The target is Carrier domain-containing protein, and the sequence shown may be just one domain of it.

Target sequence: MTASRPLPGDQAETEIRGWLIDRLSESLSRPRHEINPDMPFIECGLDSVAALSLFGDIEEKFGLYLEPAIAWEYHPTVTAMAAYLASEAGASA

Starting minibinder: PRYLYRKYRRLFRRDTVRLLRRTVRRAAREARKLSRRQQRMLLRLTRPIVVQHLRKRAEELGIPFDPADFAELSLEDLDEIAAAAEAAVEAEQ

Predicted complex (target, then binder):
Amino acid sequence: MTASRPLPGDQAETEIRGWLIDRLSESLSRPRHEINPDMPFIECGLDSVAALSLFGDIEEKFGLYLEPAIAWEYHPTVTAMAAYLASEAGASA
Amino acid sequence: PRYLYRKYRRLFRRDTVRLLRRTVRRAAREARKLSRRQQRMLLRLTRPIVVQHLRKRAEELGIPFDPADFAELSLEDLDEIAAAAEAAVEAEQ
């Protein structure tokens, strides 16, 4: 019987990163491999209507309202957003 | 809003104008279907996209750009700027 297990945030972060890449891949009509997870969403070509849909999907999946100005400034990439959402999901779990 | 087009005229090259006009017009069209809360969210998503593209263009051209000029613009203001730029590009043809 193991006394410890991997931190849920690391597994959740990896899963959320993949989910975000899938959303961008669909929105931008690009293969997953062309999605740079460290490039700001705006520079990836995500328009505001697609971003509204993405933020709606995040709110539905995680129960979190994302203020757009704060999200663009503090979590502007797939990598940053995945870390944030993983942290928030672990806190509310 | 028309003075911002004149102030930053050199940034509004044909490809930039097409991108901004498409982005802002799509946002304006979708806003008609939205609640006031959703319209504010869409504006807060749209404004940074416009600013980021103009700032990047300004950096490429070595032209000064002040994001504060756009900080309080409405979606209608952004639409007016993009439309003025589009009309000017078309008149040059």

All structures and binding effects here are computed rather than measured, so they could be mistaken.

## Mutant 1: I49M

Each mutant is compared with the template, the best design so far, initially the starting binder. In its third helix, I49 rests against target I42 and S48. How is I49M predicted to fare against the template? About equally, so the template stays.

The mutant cannot be placed reliably on the target, leaving its contacts unknown. Methionine may be an adequate substitute because it is also hydrophobic and similar in size.

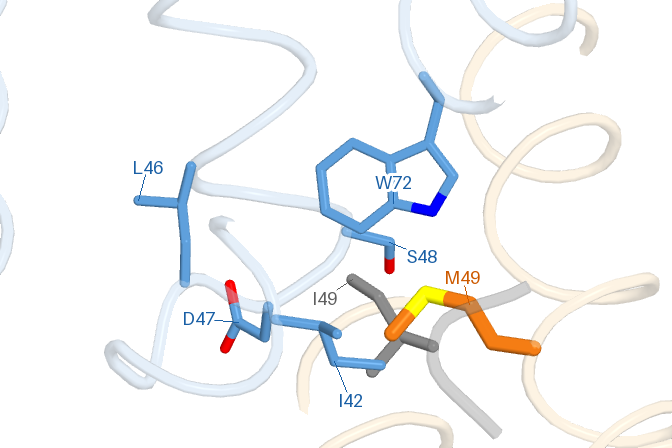
I49M with target I42, L46, D47, S48 and W72; close-ups show the old side chain in gray, the new one in orange and target residues in blue. The close-ups each come from a single predicted structure, whose polar contacts are dashed; the text goes by what most predictions agree on, which may be fewer bonds.

## Mutant 2: L34F

Binder L34, in the loop before the third helix, only grazes target L52. Is L34F a predicted gain, loss or wash? A wash, and it is not kept.

The larger ring does settle against target L52, but this extra contact at the edge of the interface seems to count for little.

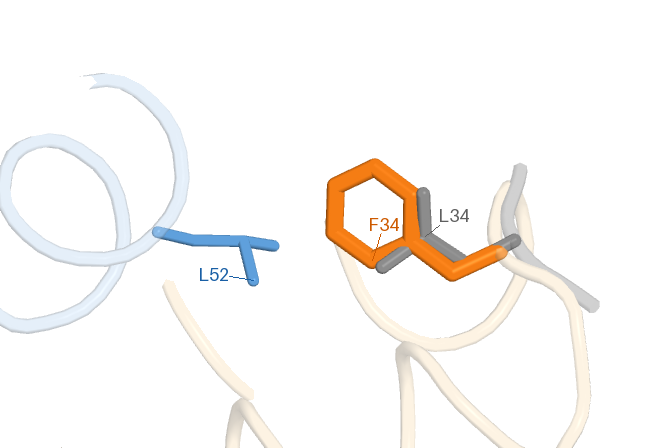
L34F with target L52.

## Mutant 3: R37Q/L45Y

Both positions lie in the binder's third helix. R37 brushes target E59 and Y65, while L45 nestles among target S48, A51, L52, F55, P68 and W72. Is R37Q/L45Y tolerated without loss of predicted affinity? No, affinity falls, and the pair is dropped.

No dependable pose emerges. Tyrosine may be too bulky and polar for the largely hydrophobic pocket, although removing the arginine could also be responsible.

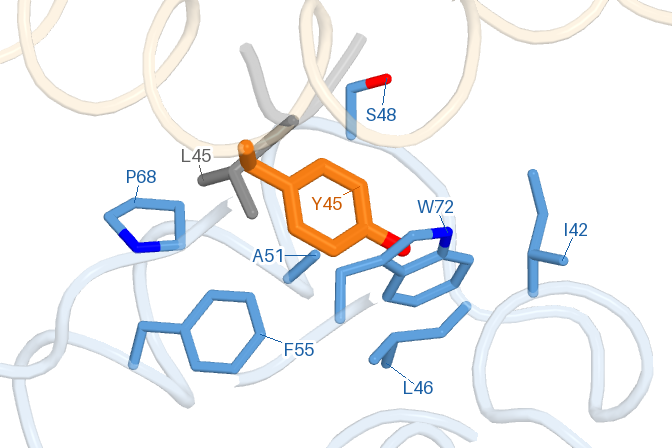
L45Y with target I42, L46, S48, A51, F55, P68 and W72.

## Mutant 4: R26Q/T46Y

R26, in the binder's second helix, lies against target D47 and V49 and forms a salt bridge with the aspartate. T46, in the third, hydrogen-bonds to target S48. Does predicted binding go up, go down or stay flat after R26Q/T46Y? It goes down, so neither mutation stays.

The pose is uncertain. Glutamine cannot form a salt bridge, and tyrosine would hold its hydroxyl much farther out than threonine does; either could explain the loss.

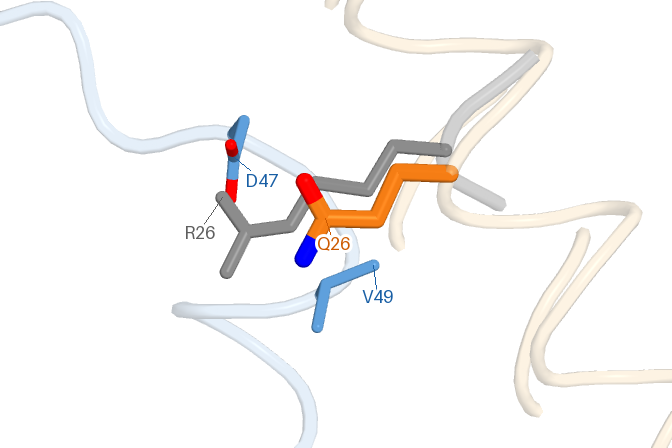
R26Q, overlaid on the template's pose, with target D47 and V49.

## Mutant 5: L42Y/L45N

In the binder's third helix, L42 covers target S48, V49 and L52, one turn from L45 in its pocket by target F55, P68 and W72. How does L42Y/L45N compare with the template in the prediction? It fares worse and is set aside.

The model finds no convincing placement. Both mutations bring polar groups to a greasy surface, where burying them is probably costly, but their effects cannot be separated.

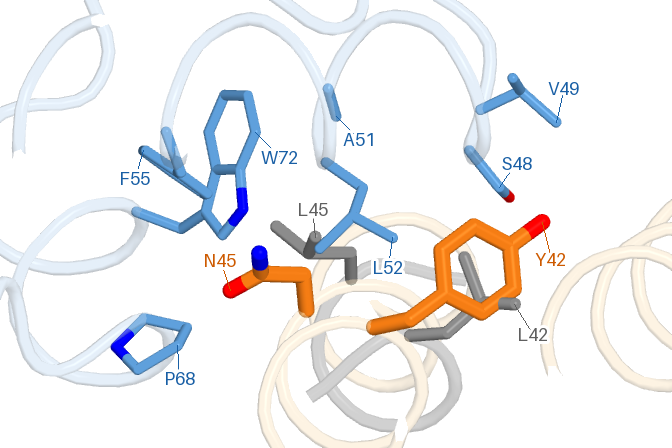
L42Y and L45N with target S48, V49, A51, L52, F55, P68 and W72.

## Mutant 6: A27L

Binder A27, in the second helix, makes only glancing contact with target S48 and V49. Gain, loss or wash for A27L? A predicted loss, so alanine remains.

With no trustworthy pose, the reason is a guess: leucine may crowd either the target or the binder's own helices. Light contact need not mean spare room.

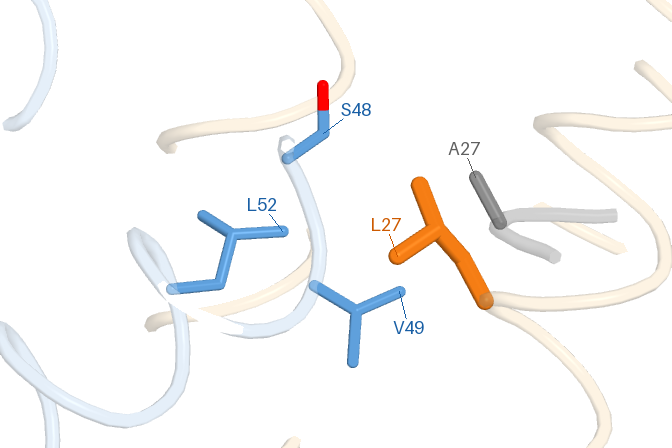
A27L with target S48, V49 and L52.

## Mutant 7: I49S

Binder I49 again starts out against target I42 and S48. Can it become serine without losing predicted affinity? No, I49S weakens it and is discarded.

The mutant's placement is unresolved. Since methionine is tolerated here and small, polar serine is not, the position probably needs some hydrophobic bulk.

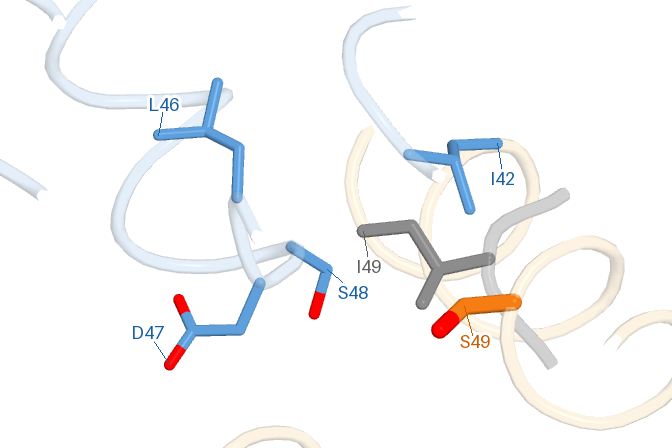
I49S with target I42, L46, D47 and S48.

## Mutant 8: L42R/I49L

Binder L42 meets target S48, V49 and L52, and two turns along, binder I49 meets target I42 and S48. Up, down or flat: predicted binding after L42R/I49L? Down, and the template is unchanged.

There is no reliable pose to inspect. A charge against hydrophobic residues looks more disruptive than exchanging isoleucine for leucine, but neither mutation is tested alone.

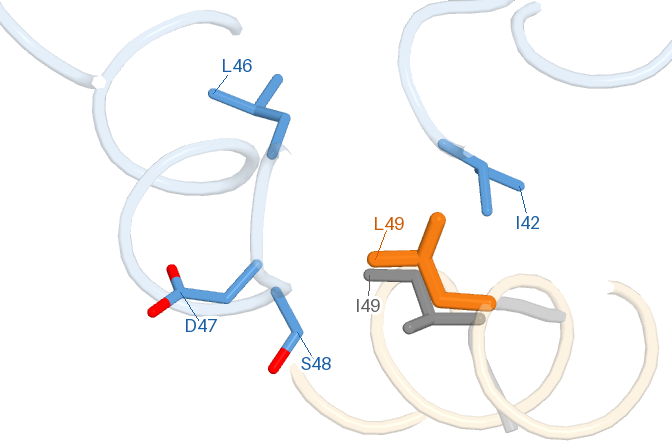
I49L, overlaid on the template's pose, with target I42, L46, D47 and S48.

## Mutant 9: R37F

Binder R37, near the start of the third helix, just reaches target E59 and Y65. How is R37F expected to fare? Worse than the template, which keeps its arginine.

No clear pose results. Phenylalanine gives up any attraction to the target's glutamate, though such slight original contacts explain the loss only weakly.

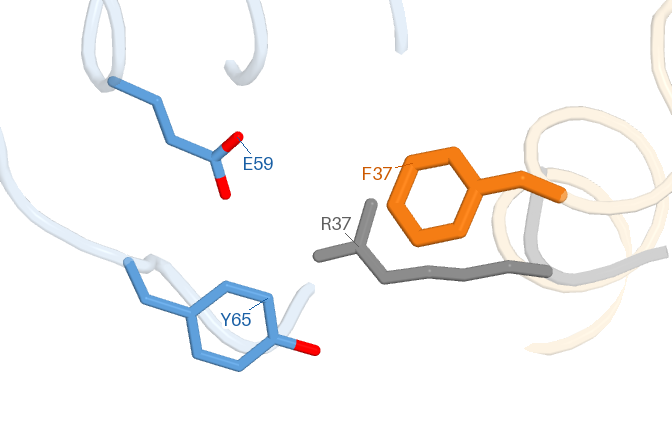
R37F with target E59 and Y65.

## Mutant 10: L42F

Binder L42 sits on the helical patch formed by target S48, V49 and L52. Does the prediction make L42F a gain, a loss or a wash? A loss, and leucine stays.

The complex is not modelled with confidence. Phenylalanine is hydrophobic too, so shape probably matters: a broad, rigid ring may not fit where leucine does. The two double mutants that enlarge this residue are consistent with that reading.

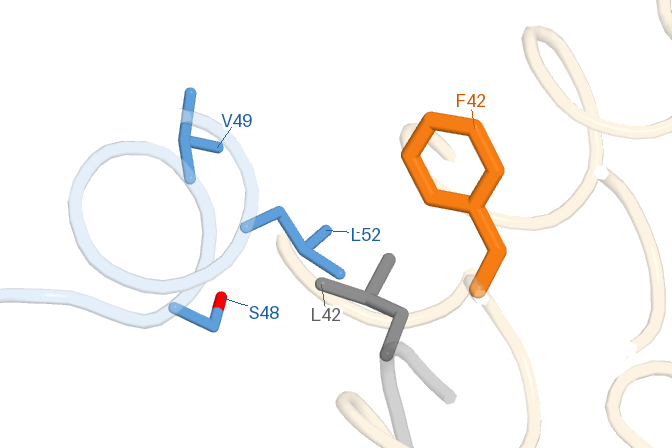
L42F with target S48, V49 and L52.

## Mutant 11: R44E

R44, in the binder's third helix, forms a salt bridge with target E67 and leans on target P68. Does predicted affinity survive the charge reversal R44E? Yes, and it even improves greatly. This mutant becomes the template.

E44 only skims target P68 and A69, and the salt bridge is gone, so its contacts do not explain the gain. Perhaps glutamate steadies an arginine-rich helix or lets the binder seat differently. A modelled salt bridge is no guarantee that a residue helps.

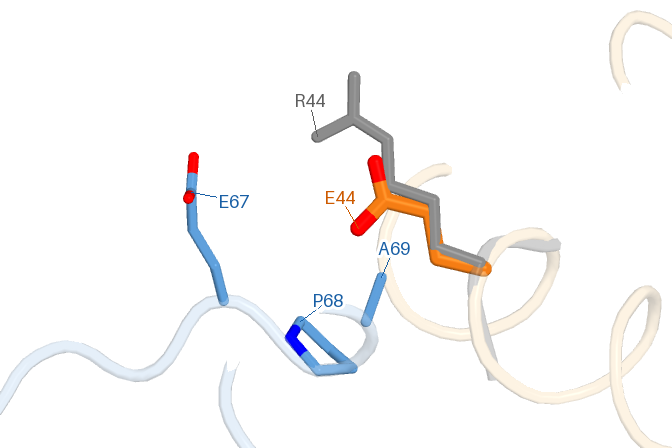
R44E with target E67, P68 and A69.

## Mutant 12: Q38R

On the R44E template, binder Q38, early in the third helix, has marginal contact with target L52. Is predicted binding up, down or flat after Q38R? Flat, so the template stands.

Arginine lays its longer side chain against target L52. As with L34F, more contact with this leucine brings no evident benefit.

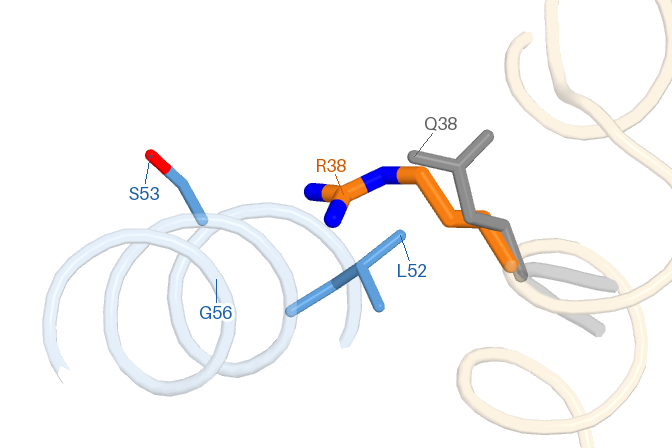
Q38R with target L52, S53 and G56.

## Mutant 13: R37K

In the current template, binder R37 forms a salt bridge with target E59 and rests on target Y65. How does R37K fare in the prediction? It fares worse and is not adopted.

Lysine holds no consistent target contact. Elsewhere, binder R26 gains packing against target D47, while binder I49 parts from target W72. Positive charge alone seems insufficient here; arginine's reach and flat, hydrogen-bonding tip may be what both lysine and phenylalanine lack.

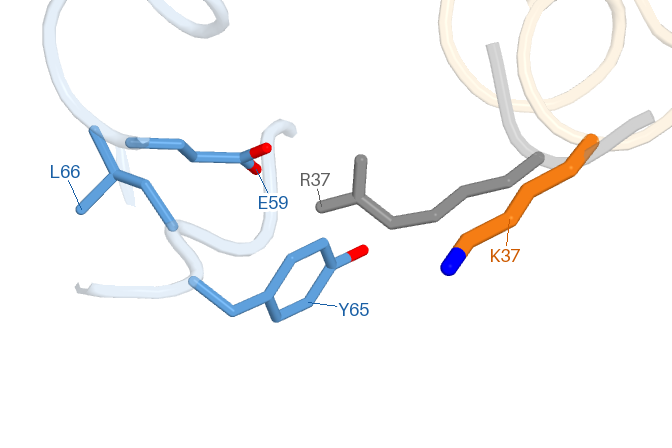
R37K with target E59, Y65 and L66.

## Mutant 14: Q38R/P48I

Binder Q38 lightly touches target L52, and P48, midway along the same helix, lightly touches target I42. Is Q38R/P48I a predicted gain, loss or wash? A large gain, and both mutations join R44E in the template.

R38 lies against target L52 and I48 against target A69. Binder Q52 gains a hydrogen bond to target W72, while binder H53 and R26 gain packing on target I42 and D47, respectively. Binder R37 lets go of target E59 and Y65, and binder L45 of target F55.

Because Q38R alone is neutral, the gain points to P48I, by itself or together with R38. Proline cannot donate a backbone hydrogen bond and tends to kink a helix, so replacing it may help the following turns lie against the target.

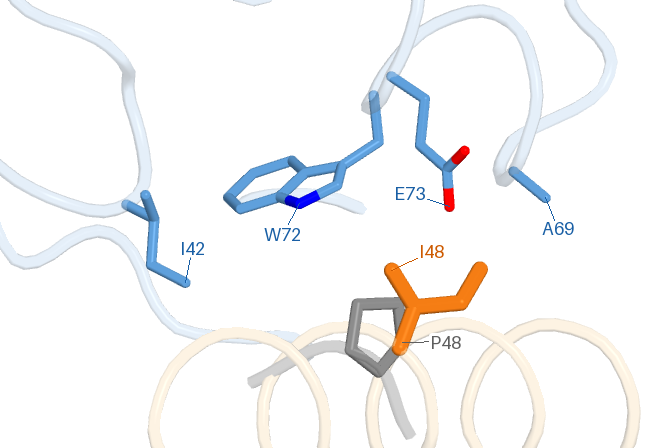
P48I with target I42, A69, W72 and E73.

## Mutant 15: E72G

Binder E72 lies in a loop and has no lasting contact with the target. Is E72G tolerated? Yes, predicted affinity is about the same, and the mutation is not carried forward.

Glycine makes no lasting contact either, which is probably why the lost charge and added flexibility matter little.

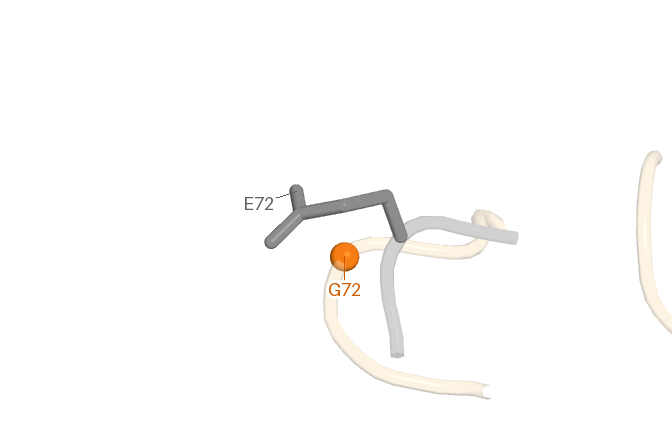
E72G, with no target residue near enough to draw.

## Mutant 16: R26I

Binder R26 lies across target D47 and V49, pairing its charge with the aspartate. Does R26I send predicted binding up or down, or leave it flat? Down, so arginine is retained.

Isoleucine touches only target V49. Binder R37 regains its salt bridge with target E59, and binder L45 and I48 pick up target F55 and W72, respectively. These additions apparently cannot make up for losing the bridge to target D47.

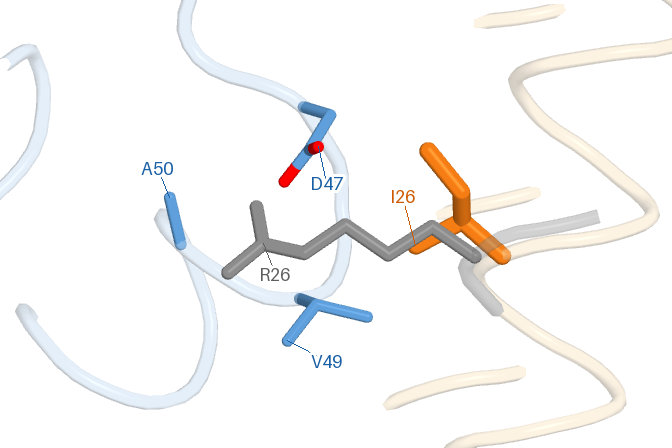
R26I with target D47, V49 and A50.

## Mutant 17: Q52Y/H53F

Late in the binder's third helix, Q52 and H53 both touch target I42, and Q52 hydrogen-bonds to target W72. How is Q52Y/H53F predicted to compare with the template? About equally, and it is not taken up.

Both new rings rest on target I42, while Y52 also contacts target E43 and hydrogen-bonds to it instead of W72. Binder L34 gains contact with target L52, and binder R37 returns to target E59 and Y65. Trading one hydrogen bond for another may leave the balance unchanged.

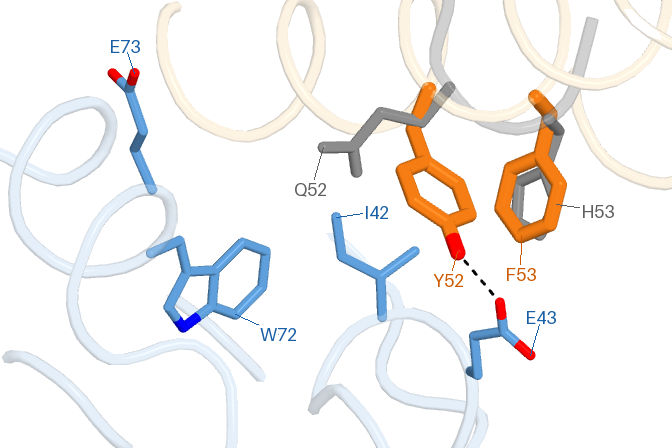
Q52Y and H53F with target I42, E43, W72 and E73.

## Mutant 18: R26V

The template's R26 supplies a salt bridge to target D47 and packing against both that residue and target V49. Gain, loss or wash for R26V? A predicted loss, leaving the template as it is.

Valine scarcely reaches target V49, although binder L45 recovers contact with target F55. Like isoleucine, and glutamine in the earlier double mutant, it lacks a positive charge, which suggests that pairing with target D47 matters.

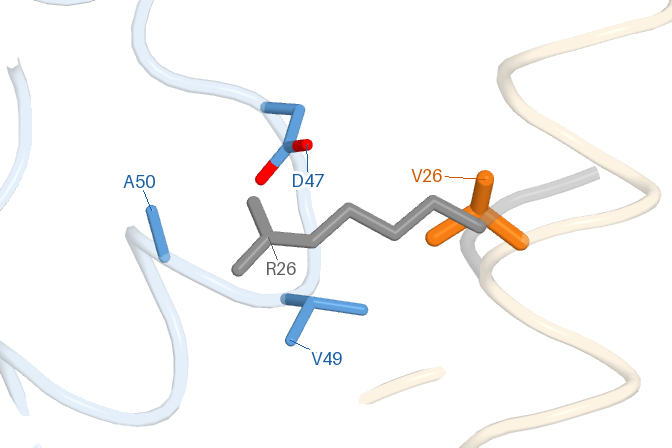
R26V with target D47, V49 and A50.

## What the target wants

The best design overall is Q38R/R44E/P48I, with a confidently modelled interface and far stronger predicted binding than the starting binder.

Final sequence: PRYLYRKYRRLFRRDTVRLLRRTVRRAAREARKLSRRRQRMLLELTRIIVVQHLRKRAEELGIPFDPADFAELSLEDLDEIAAAAEAAVEAEQ

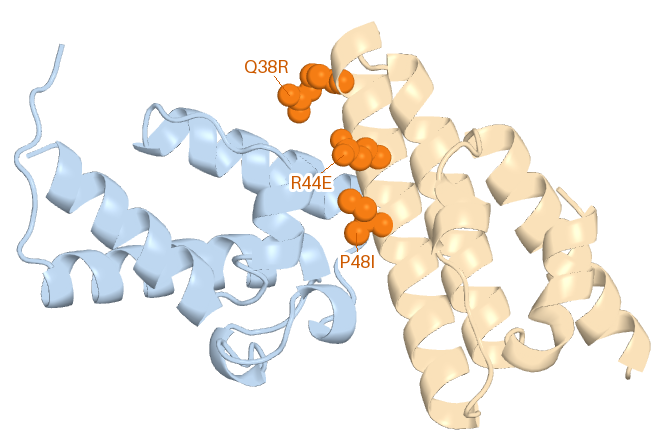
The whole final complex, with the target in pale blue, the binder in pale orange and the side chains that differ from the start as orange spheres.

The predictions favor a hydrophobic face on the binder's third helix: leucine at 42 against target S48, V49 and L52, leucine at 45 among target A51, L52, P68 and W72, and a sizeable nonpolar residue at 49 near target D47, S48 and W72. Around it, they favor arginine at binder position 26 to pair with target D47, and keep T46 hydrogen-bonded to target S48. The evidence for binder L45 and T46 comes only from double mutants.

The large predicted gains come with glutamate at binder position 44, despite the like charge of nearby target E67, and with isoleucine replacing proline at 48, beside target A69, in the company of R38. Binder positions 52 and 53 cover target I42 and accept aromatic rings as a pair.

On the binder, the predictions argue against enlarging A27 or L42, putting serine at 49, or exchanging R26 for a short hydrophobic residue. They also prefer arginine to lysine or phenylalanine at 37, although its contacts are absent from the final model. Extra packing against target L52 from binder position 34 or 38 is not expected to help on its own.